# Sequence changes in a three-helix minibinder against RsbW/RsbU

The target was the serine/threonine-protein kinase RsbW/sigma-B regulation protein RsbU from Rhizobiales bacterium GAS191.

Target sequence: MRSIKLTIRNDPADLSVLRETLDRFGAEQGIPGKALFALQVVLDEIVSNVIKYAWPEGGAHEVLVRLAADDTAVRIEVVDDGRPYDPREAPAPAQAAPGSRPRPGGVGIHMVKQLVDGFEYERVDEYNCVRLTKRCIVGARSQTEGPNDKRRA

Starting binder sequence: MSEEEEEREIERLIEKIENLLKELEEELKSIIESGSPEERVEAPSFFFNFFSPNYPLVLEYVKQDMPYEDKIDRLKTLKRALETALKYL

Structures and outcomes alike were computed by a predictive model; no binding was measured.

## 1. P67W and T84I

The first variant carried two substitutions in the binder. P67W replaced a loop proline that had no steady contact with the target. T84I replaced a threonine on helix 3 that packed against the target's Phe37 and Gln40.

Predicted binding was far weaker, and the starting design remained the parent sequence. The model no longer placed the binder with confidence, so no new contacts could be read for either residue. Isoleucine cannot offer the hydroxyl group of threonine, which may matter beside the polar Gln40, but the large tryptophan introduced at the same time could equally have been responsible.

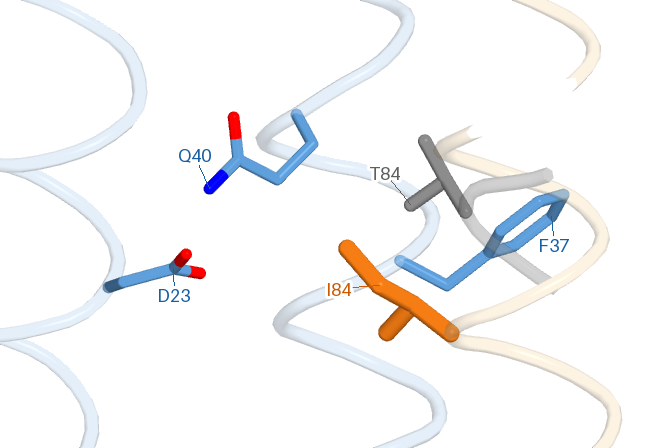
Close-up of T84I near target residues Asp23, Phe37 and Gln40, with the old side chain in gray, the new one in orange and the target in blue. Each close-up shows one of several predicted models, with close polar atoms joined by dashes; some don't hold up in repeat predictions, and the text doesn't count them.

## 2. L21I and R74Q

L21I exchanged one aliphatic residue for another on helix 1, at a position without steady target contact. R74Q altered helix 3, where the binder's Arg74 packed against the target's Val107 but also lay close to the target's Arg103, a residue of the same charge.

This variant was predicted to be a stronger binder than the starting design and became the new parent sequence. Gln74 kept the packing on Val107, while Leu57, Val58 and Tyr61 of the binder gained contacts with Pro93 or Val107. A likely reason is that the neutral glutamine removed a repulsion between two positive charges, although L21I was not tested separately.

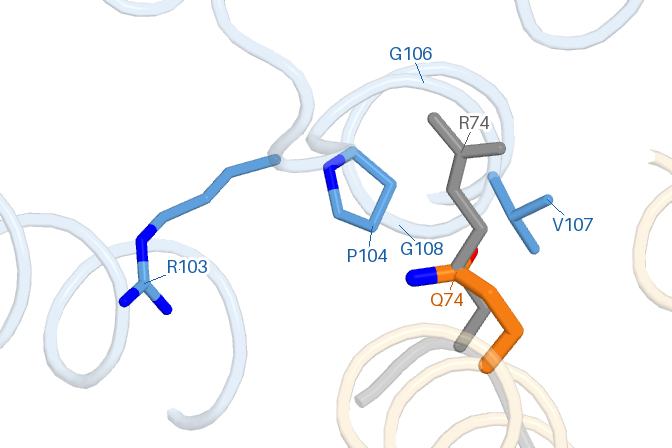
Close-up of R74Q with target residues Arg103, Pro104, Gly106, Val107 and Gly108.

## 3. F50K and Q74L

F50K placed a lysine on helix 2 where the binder's Phe50 had packed against Phe37, Met111, Gln114 and Leu115 of the target. Q74L changed the recently introduced glutamine, which packed on Val107, into a purely hydrophobic leucine.

In silico, the variant underperformed the parent sequence by a wide margin, and the parent was retained. No trustworthy placement of the binder emerged, so the fate of the individual contacts is unknown. The positive charge of lysine was probably a poor match for a largely hydrophobic patch. Q74L may have contributed as well, and the pair does not separate the two effects.

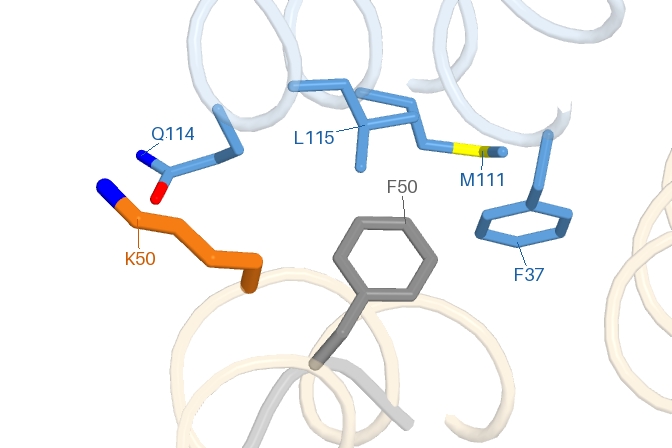
Close-up of F50K with target residues Phe37, Met111, Gln114 and Leu115.

## 4. L57F

A single substitution was made here. The binder's Leu57, on helix 2, packed against Pro93 and His110 of the target, and L57F replaced it with a larger, aromatic side chain.

Predicted affinity rose, and the variant became the parent sequence. Phe57 still packed on His110, though its contact with Pro93 was no longer registered. Thr77 of the binder gained packing on Val107, whereas Asn54 lost its packing on Met111 and Tyr61 lost its contact with Pro93. The benefit therefore did not come from a simple increase in contacts; an aromatic ring facing the histidine may have suited this part of the surface better.

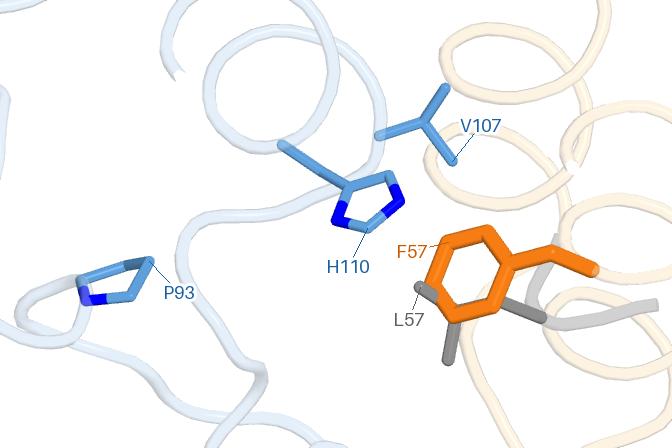
Close-up of L57F with target residues Pro93, Val107 and His110.

## 5. D65H and Y88Q

D65H changed a loop aspartate of the binder that had no steady target contact. Y88Q changed a tyrosine near the end of helix 3, which hydrogen-bonded to Asp23 and Gln40 of the target and packed against Leu36, Phe37 and Gln40.

The variant was expected to be a far weaker binder, so the parent sequence stood. The binder could not be positioned reliably against the target. Glutamine is polar but lacks an aromatic ring, and it probably could not replace tyrosine's combination of packing and hydrogen bonding. The accompanying loop substitution leaves that explanation unproven.

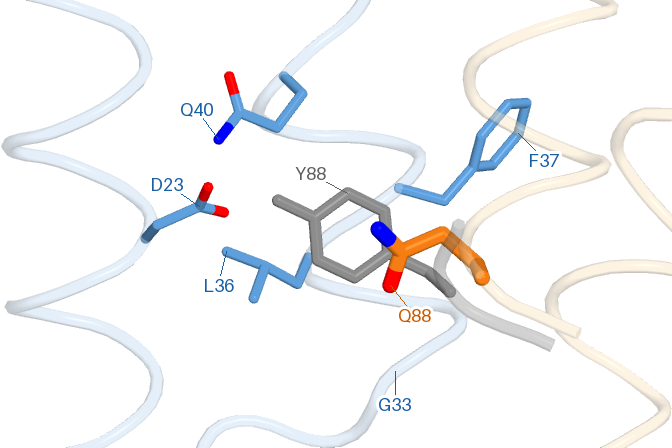
Close-up of Y88Q, with the variant laid onto the earlier design's pose, showing target residues Asp23, Gly33, Leu36, Phe37 and Gln40.

## 6. G35D and F47M

G35D added a negatively charged side chain to a binder loop that made no steady contact with the target. F47M replaced a helix 2 phenylalanine that packed against the target's Lys34 and Phe37 with a flexible, non-aromatic methionine.

Predicted binding fell sharply, and the parent sequence was kept. The binder shifted on the target, and Met47 had no steady contact there. The neighbouring Phe46 lost its packing on Lys34 and Phe37, and Phe50 also came away from Phe37. Loss of the aromatic ring at position 47 may have loosened this cluster, but G35D could have contributed to the shift.

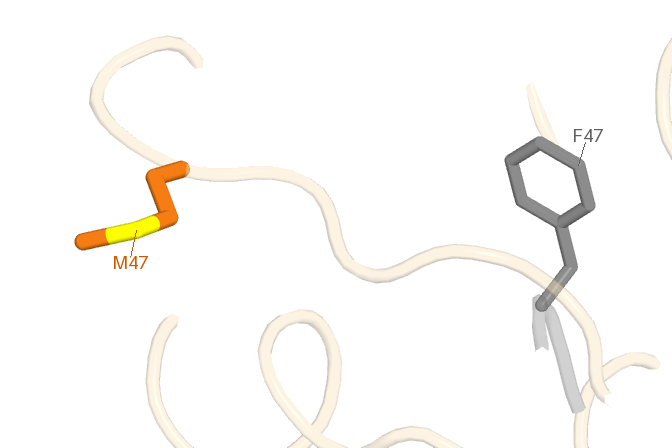
Close-up of F47M, with the old binder laid onto the new pose; no target residue is close enough to be drawn.

## 7. F51W and D65S

F51W enlarged an aromatic residue on helix 2 of the binder, where Phe51 packed against the target's Phe37. D65S put a small, uncharged residue at the loop position that had no steady target contact.

The outcome was a large predicted loss of binding, and the parent sequence was unchanged. No dependable pose was available from which to read new contacts. Since tryptophan is also aromatic, its greater size is the more plausible difficulty at position 51, but the variant does not show which substitution did the harm.

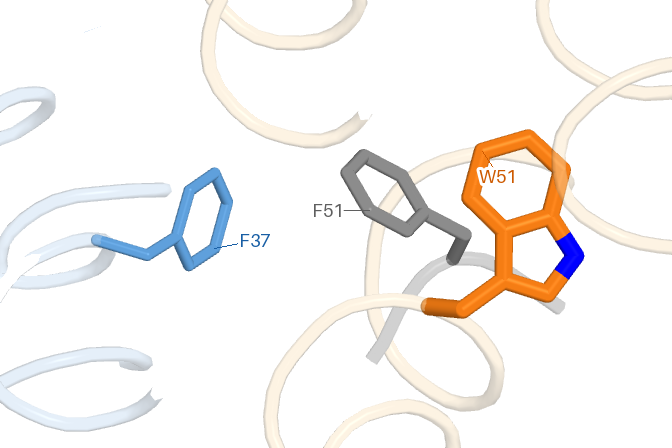
Close-up of F51W with target residue Phe37.

## 8. Q74V and Y88K

Both substitutions lay on helix 3. Q74V removed a glutamine whose side chain hydrogen-bonded to the backbone of the target's Val107 while also packing on that residue. Y88K removed the tyrosine that bonded to Asp23 and Gln40 and packed on Leu36, Phe37 and Gln40.

This variant fell far below the parent sequence in silico and was not carried forward. Its placement was too uncertain for any contact to be assigned. Valine cannot form the side-chain hydrogen bond made by glutamine, and lysine lacks the aromatic ring of tyrosine; either loss, or both, may explain the result.

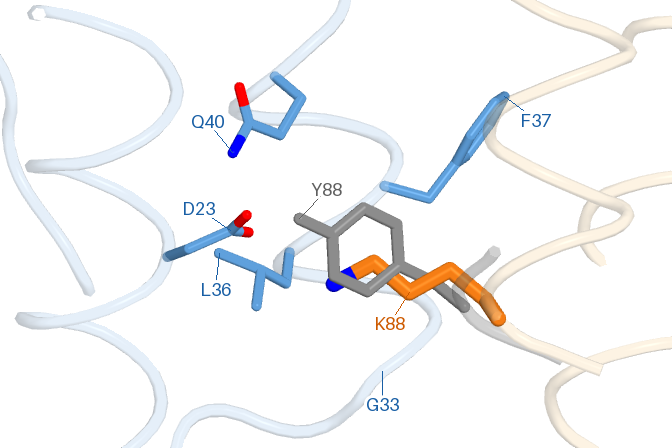
Close-up of Y88K, with the variant laid onto the earlier design's pose, showing target residues Asp23, Gly33, Leu36, Phe37 and Gln40.

## 9. M66Y

M66Y was tested alone. Met66 lay in a binder loop and had no steady contact with the target, so tyrosine introduced a larger, aromatic side chain at the edge of the interface.

Predicted affinity was essentially unchanged, and the parent sequence was retained. Tyr66 now packed on the target's Arg103. Elsewhere, Phe46, Asn54 and Phe57 of the binder gained contacts with Leu115, Val107 and Gly106 respectively, while Gln74 lost its packing on Val107 and Leu78 lost its packing on Met111. These gains and losses may have roughly offset one another.

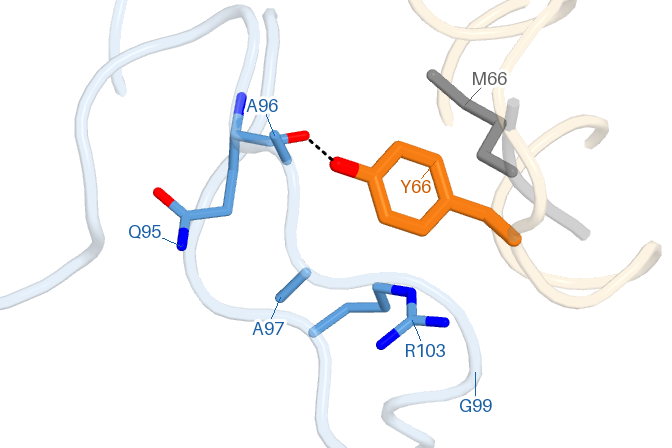
Close-up of M66Y with target residues Gln95, Ala96, Ala97, Gly99 and Arg103.

## 10. F47W and Y61H

Two aromatic residues on helix 2 of the binder were changed. F47W enlarged the side chain that packed on the target's Lys34 and Phe37. Y61H replaced a tyrosine that packed on Val107 with the smaller, more polar histidine.

The variant was predicted to bind far more weakly than the parent sequence, which stayed in place. Trp47 kept Phe37 but lost Lys34, and His61 touched Pro93 instead of Val107. Phe57 gained Val107, but Asn54 lost a hydrogen bond to His110, and Leu78 lost its packing on Met111. Histidine probably suited the hydrophobic valine less well than tyrosine did, though the size of the drop cannot be divided between the two substitutions.

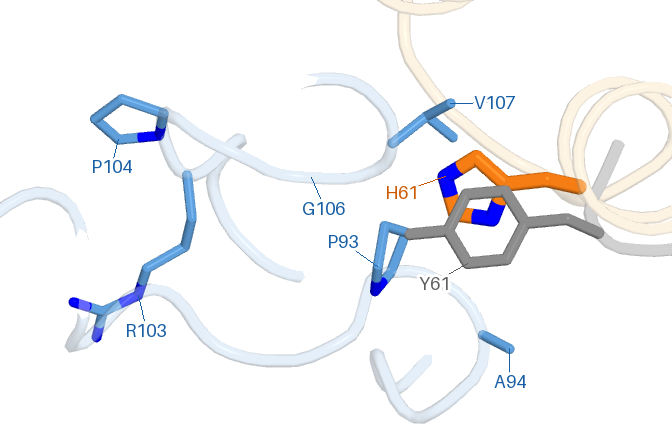
Close-up of Y61H with target residues Pro93, Ala94, Arg103, Pro104, Gly106 and Val107.

## 11. A85H

A85H was a single substitution on helix 3. The binder's small Ala85 packed against the target's Phe37, and histidine brought a much bulkier and more polar side chain to that point.

Predicted binding was far weaker, and the parent sequence was maintained. The model gave no reliable position for the binder, so the new residue's surroundings could not be described. Because nothing else was altered, the loss can be assigned to this substitution. The likely cause is that the site had little room for a larger side chain.

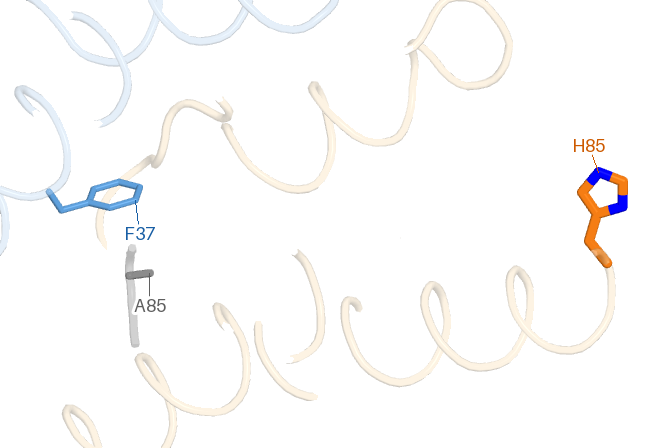
Close-up of A85H, with the variant laid onto the earlier design's pose, showing target residue Phe37.

## 12. A81W

A81W also tested a single change on helix 3. Ala81 only grazed the target's Phe37, Val41 and Met111, and tryptophan replaced it with the largest of the natural side chains.

The variant was expected to be a far weaker binder and did not displace the parent sequence. Trp81 did pack on Val41, but the whole binder shifted. Phe50 lost its contact with Gln114, Asn54 its hydrogen bond to His110, and Phe57 its packing on His110. The added bulk probably pushed the helices out of their earlier arrangement, at a cost greater than one new contact could repay.

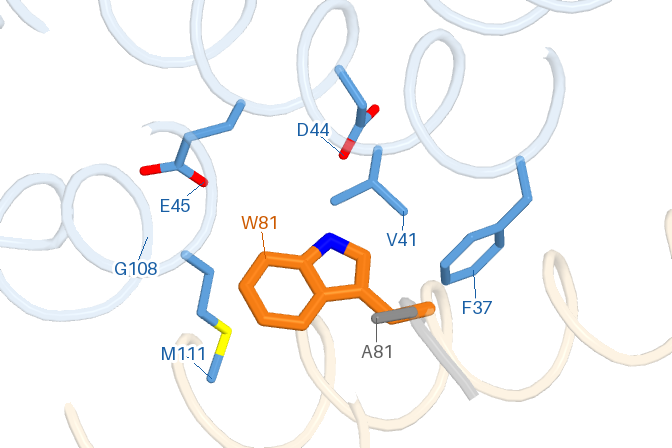
Close-up of A81W with target residues Phe37, Val41, Asp44, Glu45, Gly108 and Met111.

## 13. G35E

G35E placed a negatively charged glutamate in the binder loop at position 35, this time without another substitution. The original glycine had no steady contact with the target.

Predicted affinity fell plainly, though less severely than in many of the other variants, and the parent sequence was kept. Glu35 made no steady target contact either, so the contacts do not explain the loss. One possibility is that glycine's flexibility was useful to the loop.

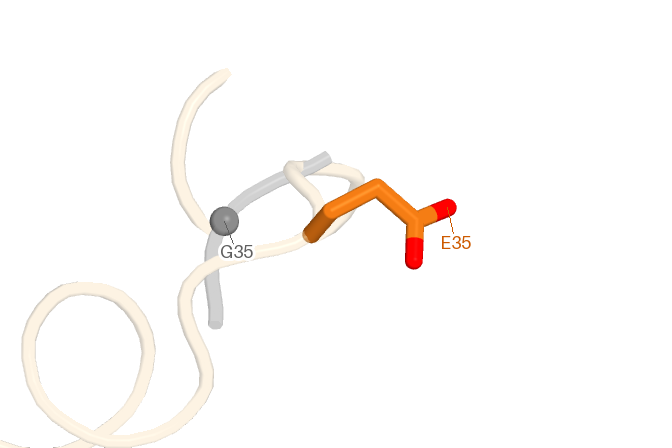
Close-up of G35E, with the old binder laid onto the new pose; no target residue is close enough to be drawn.

## 14. F47Y and D65P

F47Y added a hydroxyl group to the helix 2 aromatic residue that packed on Lys34 and Phe37 of the target. D65P put a rigid proline into the loop at position 65, where aspartate had no steady target contact.

In silico, this variant was much worse than the parent sequence and was set aside. The binder adopted a different pose in which Tyr47 had no steady contact and Pro65 came only marginally near the target's Pro102. Proline's rigidity may have disturbed the loop, but this pair alone could not show whether it or the tyrosine was to blame.

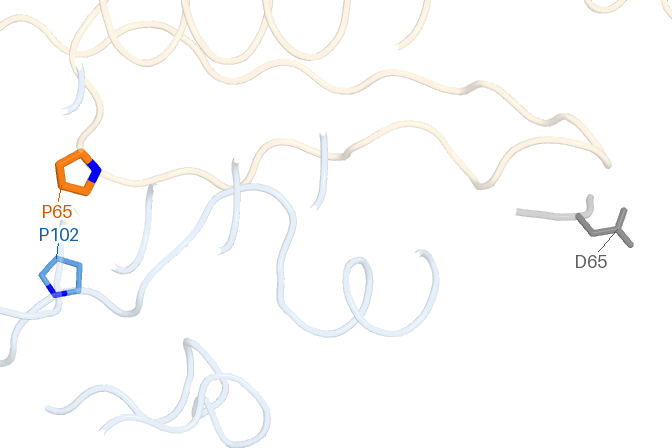
Close-up of D65P, with the old binder laid onto the new pose, showing target residue Pro102.

## 15. F47Y and T77I

F47Y was introduced again, now with T77I. Phe47 packed on the target's Lys34 and Phe37, while Thr77, on helix 3, packed on Val107. Isoleucine made position 77 larger and more hydrophobic.

The variant outperformed its predecessor in silico and became the parent sequence. Tyr47 retained Phe37 but not Lys34, and Ile77 packed on both Val107 and Gly108. The extra hydrophobic surface at position 77 offers a reasonable explanation, although the pair does not isolate it. The result also showed that tyrosine at position 47 was compatible with improved predicted binding.

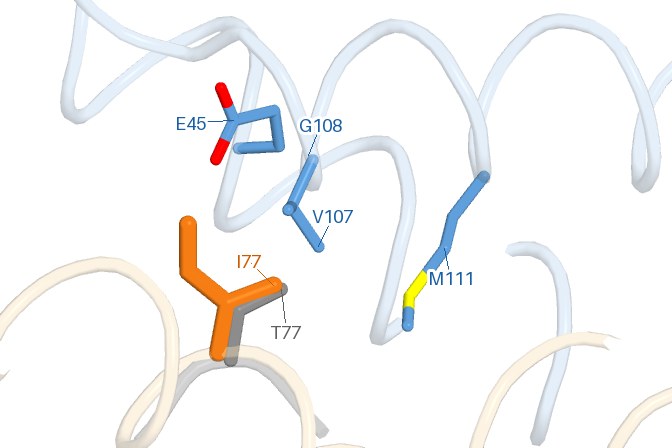
Close-up of T77I with target residues Glu45, Val107, Gly108 and Met111.

## 16. N49E and Y61I

N49E introduced a negative charge on helix 2 of the binder at a position without steady target contact. Y61I replaced the tyrosine that now packed on Pro93, Pro102 and Val107 with a smaller, aliphatic residue.

Predicted binding was far weaker, leaving the parent sequence as it was. The binder shifted; Ile61 kept only Val107, and Glu49 made slight contact with Gln114 and Lys134. Tyr47 lost Phe37, Phe50 lost its packing on Gln114, and Asn54 lost its hydrogen bond to the same glutamine. Isoleucine was probably too small to cover both prolines as tyrosine had, but N49E may have shared in the effect.

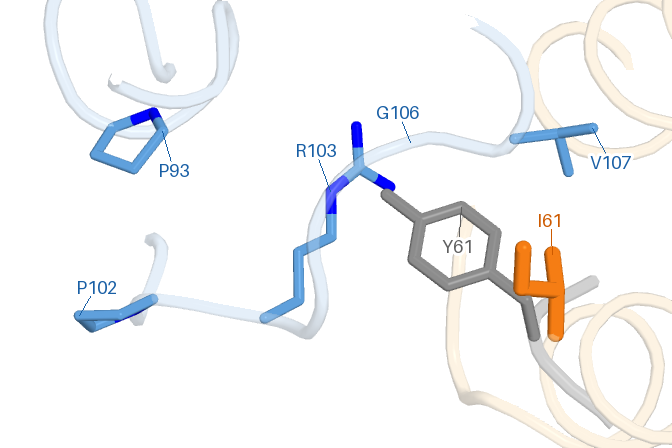
Close-up of Y61I with target residues Pro93, Pro102, Arg103, Gly106 and Val107.

## 17. M66Y

M66Y was repeated alone in the newer parent sequence, which carried Tyr47 and Ile77. In this setting the binder's Met66 made only a slight contact with the target's Pro102.

The variant was predicted to be a far weaker binder, and the parent sequence was retained. Tyr66 packed on Arg103 and Pro104, and Phe57 gained Val107, but Thr84 lost its packing on Gln40. The listed contacts do not account for so large a fall. Compared with the earlier, neutral result, it suggests that the effect of this substitution depended on the surrounding sequence.

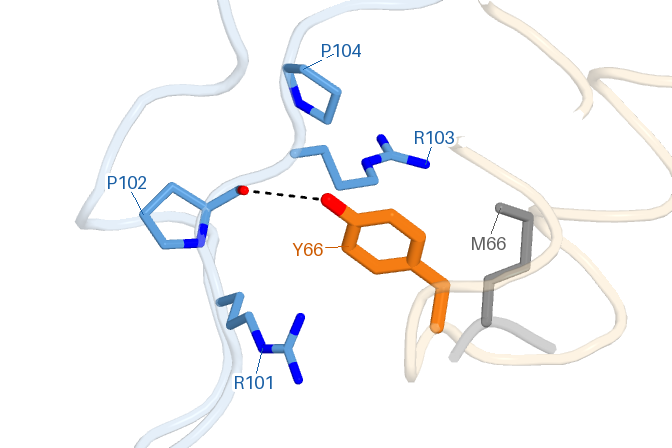
Close-up of M66Y with target residues Arg101, Pro102, Arg103 and Pro104.

## The resulting design

The best design overall was the F47Y and T77I variant, which also carried L21I, R74Q and L57F. It was predicted to be a far stronger binder than the starting design, with a confidently modelled interface.

Final binder sequence: MSEEEEEREIERLIEKIENLIKELEEELKSIIESGSPEERVEAPSFYFNFFSPNYPFVLEYVKQDMPYEDKIDQLKILKRALETALKYL

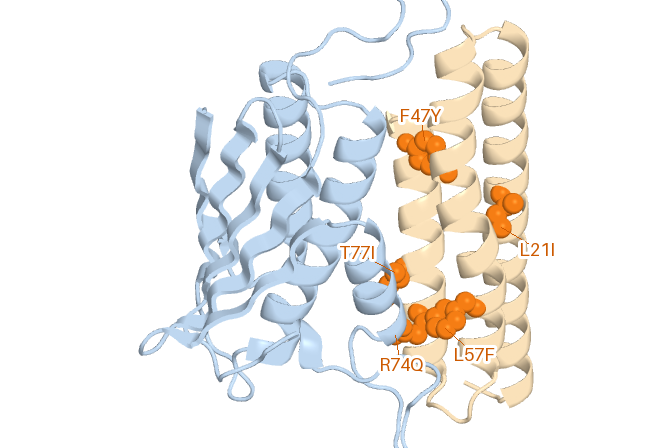
The whole final complex, with the target in pale blue, the binder in pale orange and the side chains that differ from the start shown as orange spheres.

## What this target wants from a binder

The predictions favored a binder whose helix 2 presented an aromatic surface to the target. Phe46, Tyr47, Phe50 and Phe51 gathered around the target's Phe37, with Phe50 extending to Met111 and Leu115. At position 47, tyrosine was compatible with improvement, while the variants containing methionine or tryptophan fared badly alongside other substitutions. Lysine at position 50 and tryptophan at position 51 also appeared only in poor pairs, so caution there is advisable rather than proven. Further along the helix, phenylalanine at position 57 was favored on its own evidence, and tyrosine at position 61 was the safest choice beside Pro93, Pro102 and Val107.

Helix 3 called for more varied chemistry. Position 74 favored a neutral, polar glutamine near Arg103 and Val107: arginine was present in the weaker starting design, and leucine and valine occurred only in failed pairs. A hydrophobic isoleucine at position 77 appeared helpful. Tyrosine at position 88 combined packing with hydrogen bonds to Asp23 and Gln40, and neither variant that removed it held up. Charge pairing also featured in the final model, with the binder's Glu42 facing Lys34 and its Arg80 facing Asp44, although neither residue was tested.

The clearest warnings came from single substitutions. Positions 81 and 85 favored small alanine over the bulky residues tried, and glycine was preferred to glutamate at position 35 despite its lack of target contact. Tyrosine at position 66 brought no gain in one parent and a large predicted loss in another. New contacts alone were therefore a poor guide: the predictions favored side chains that added to the interface without displacing the packing already there.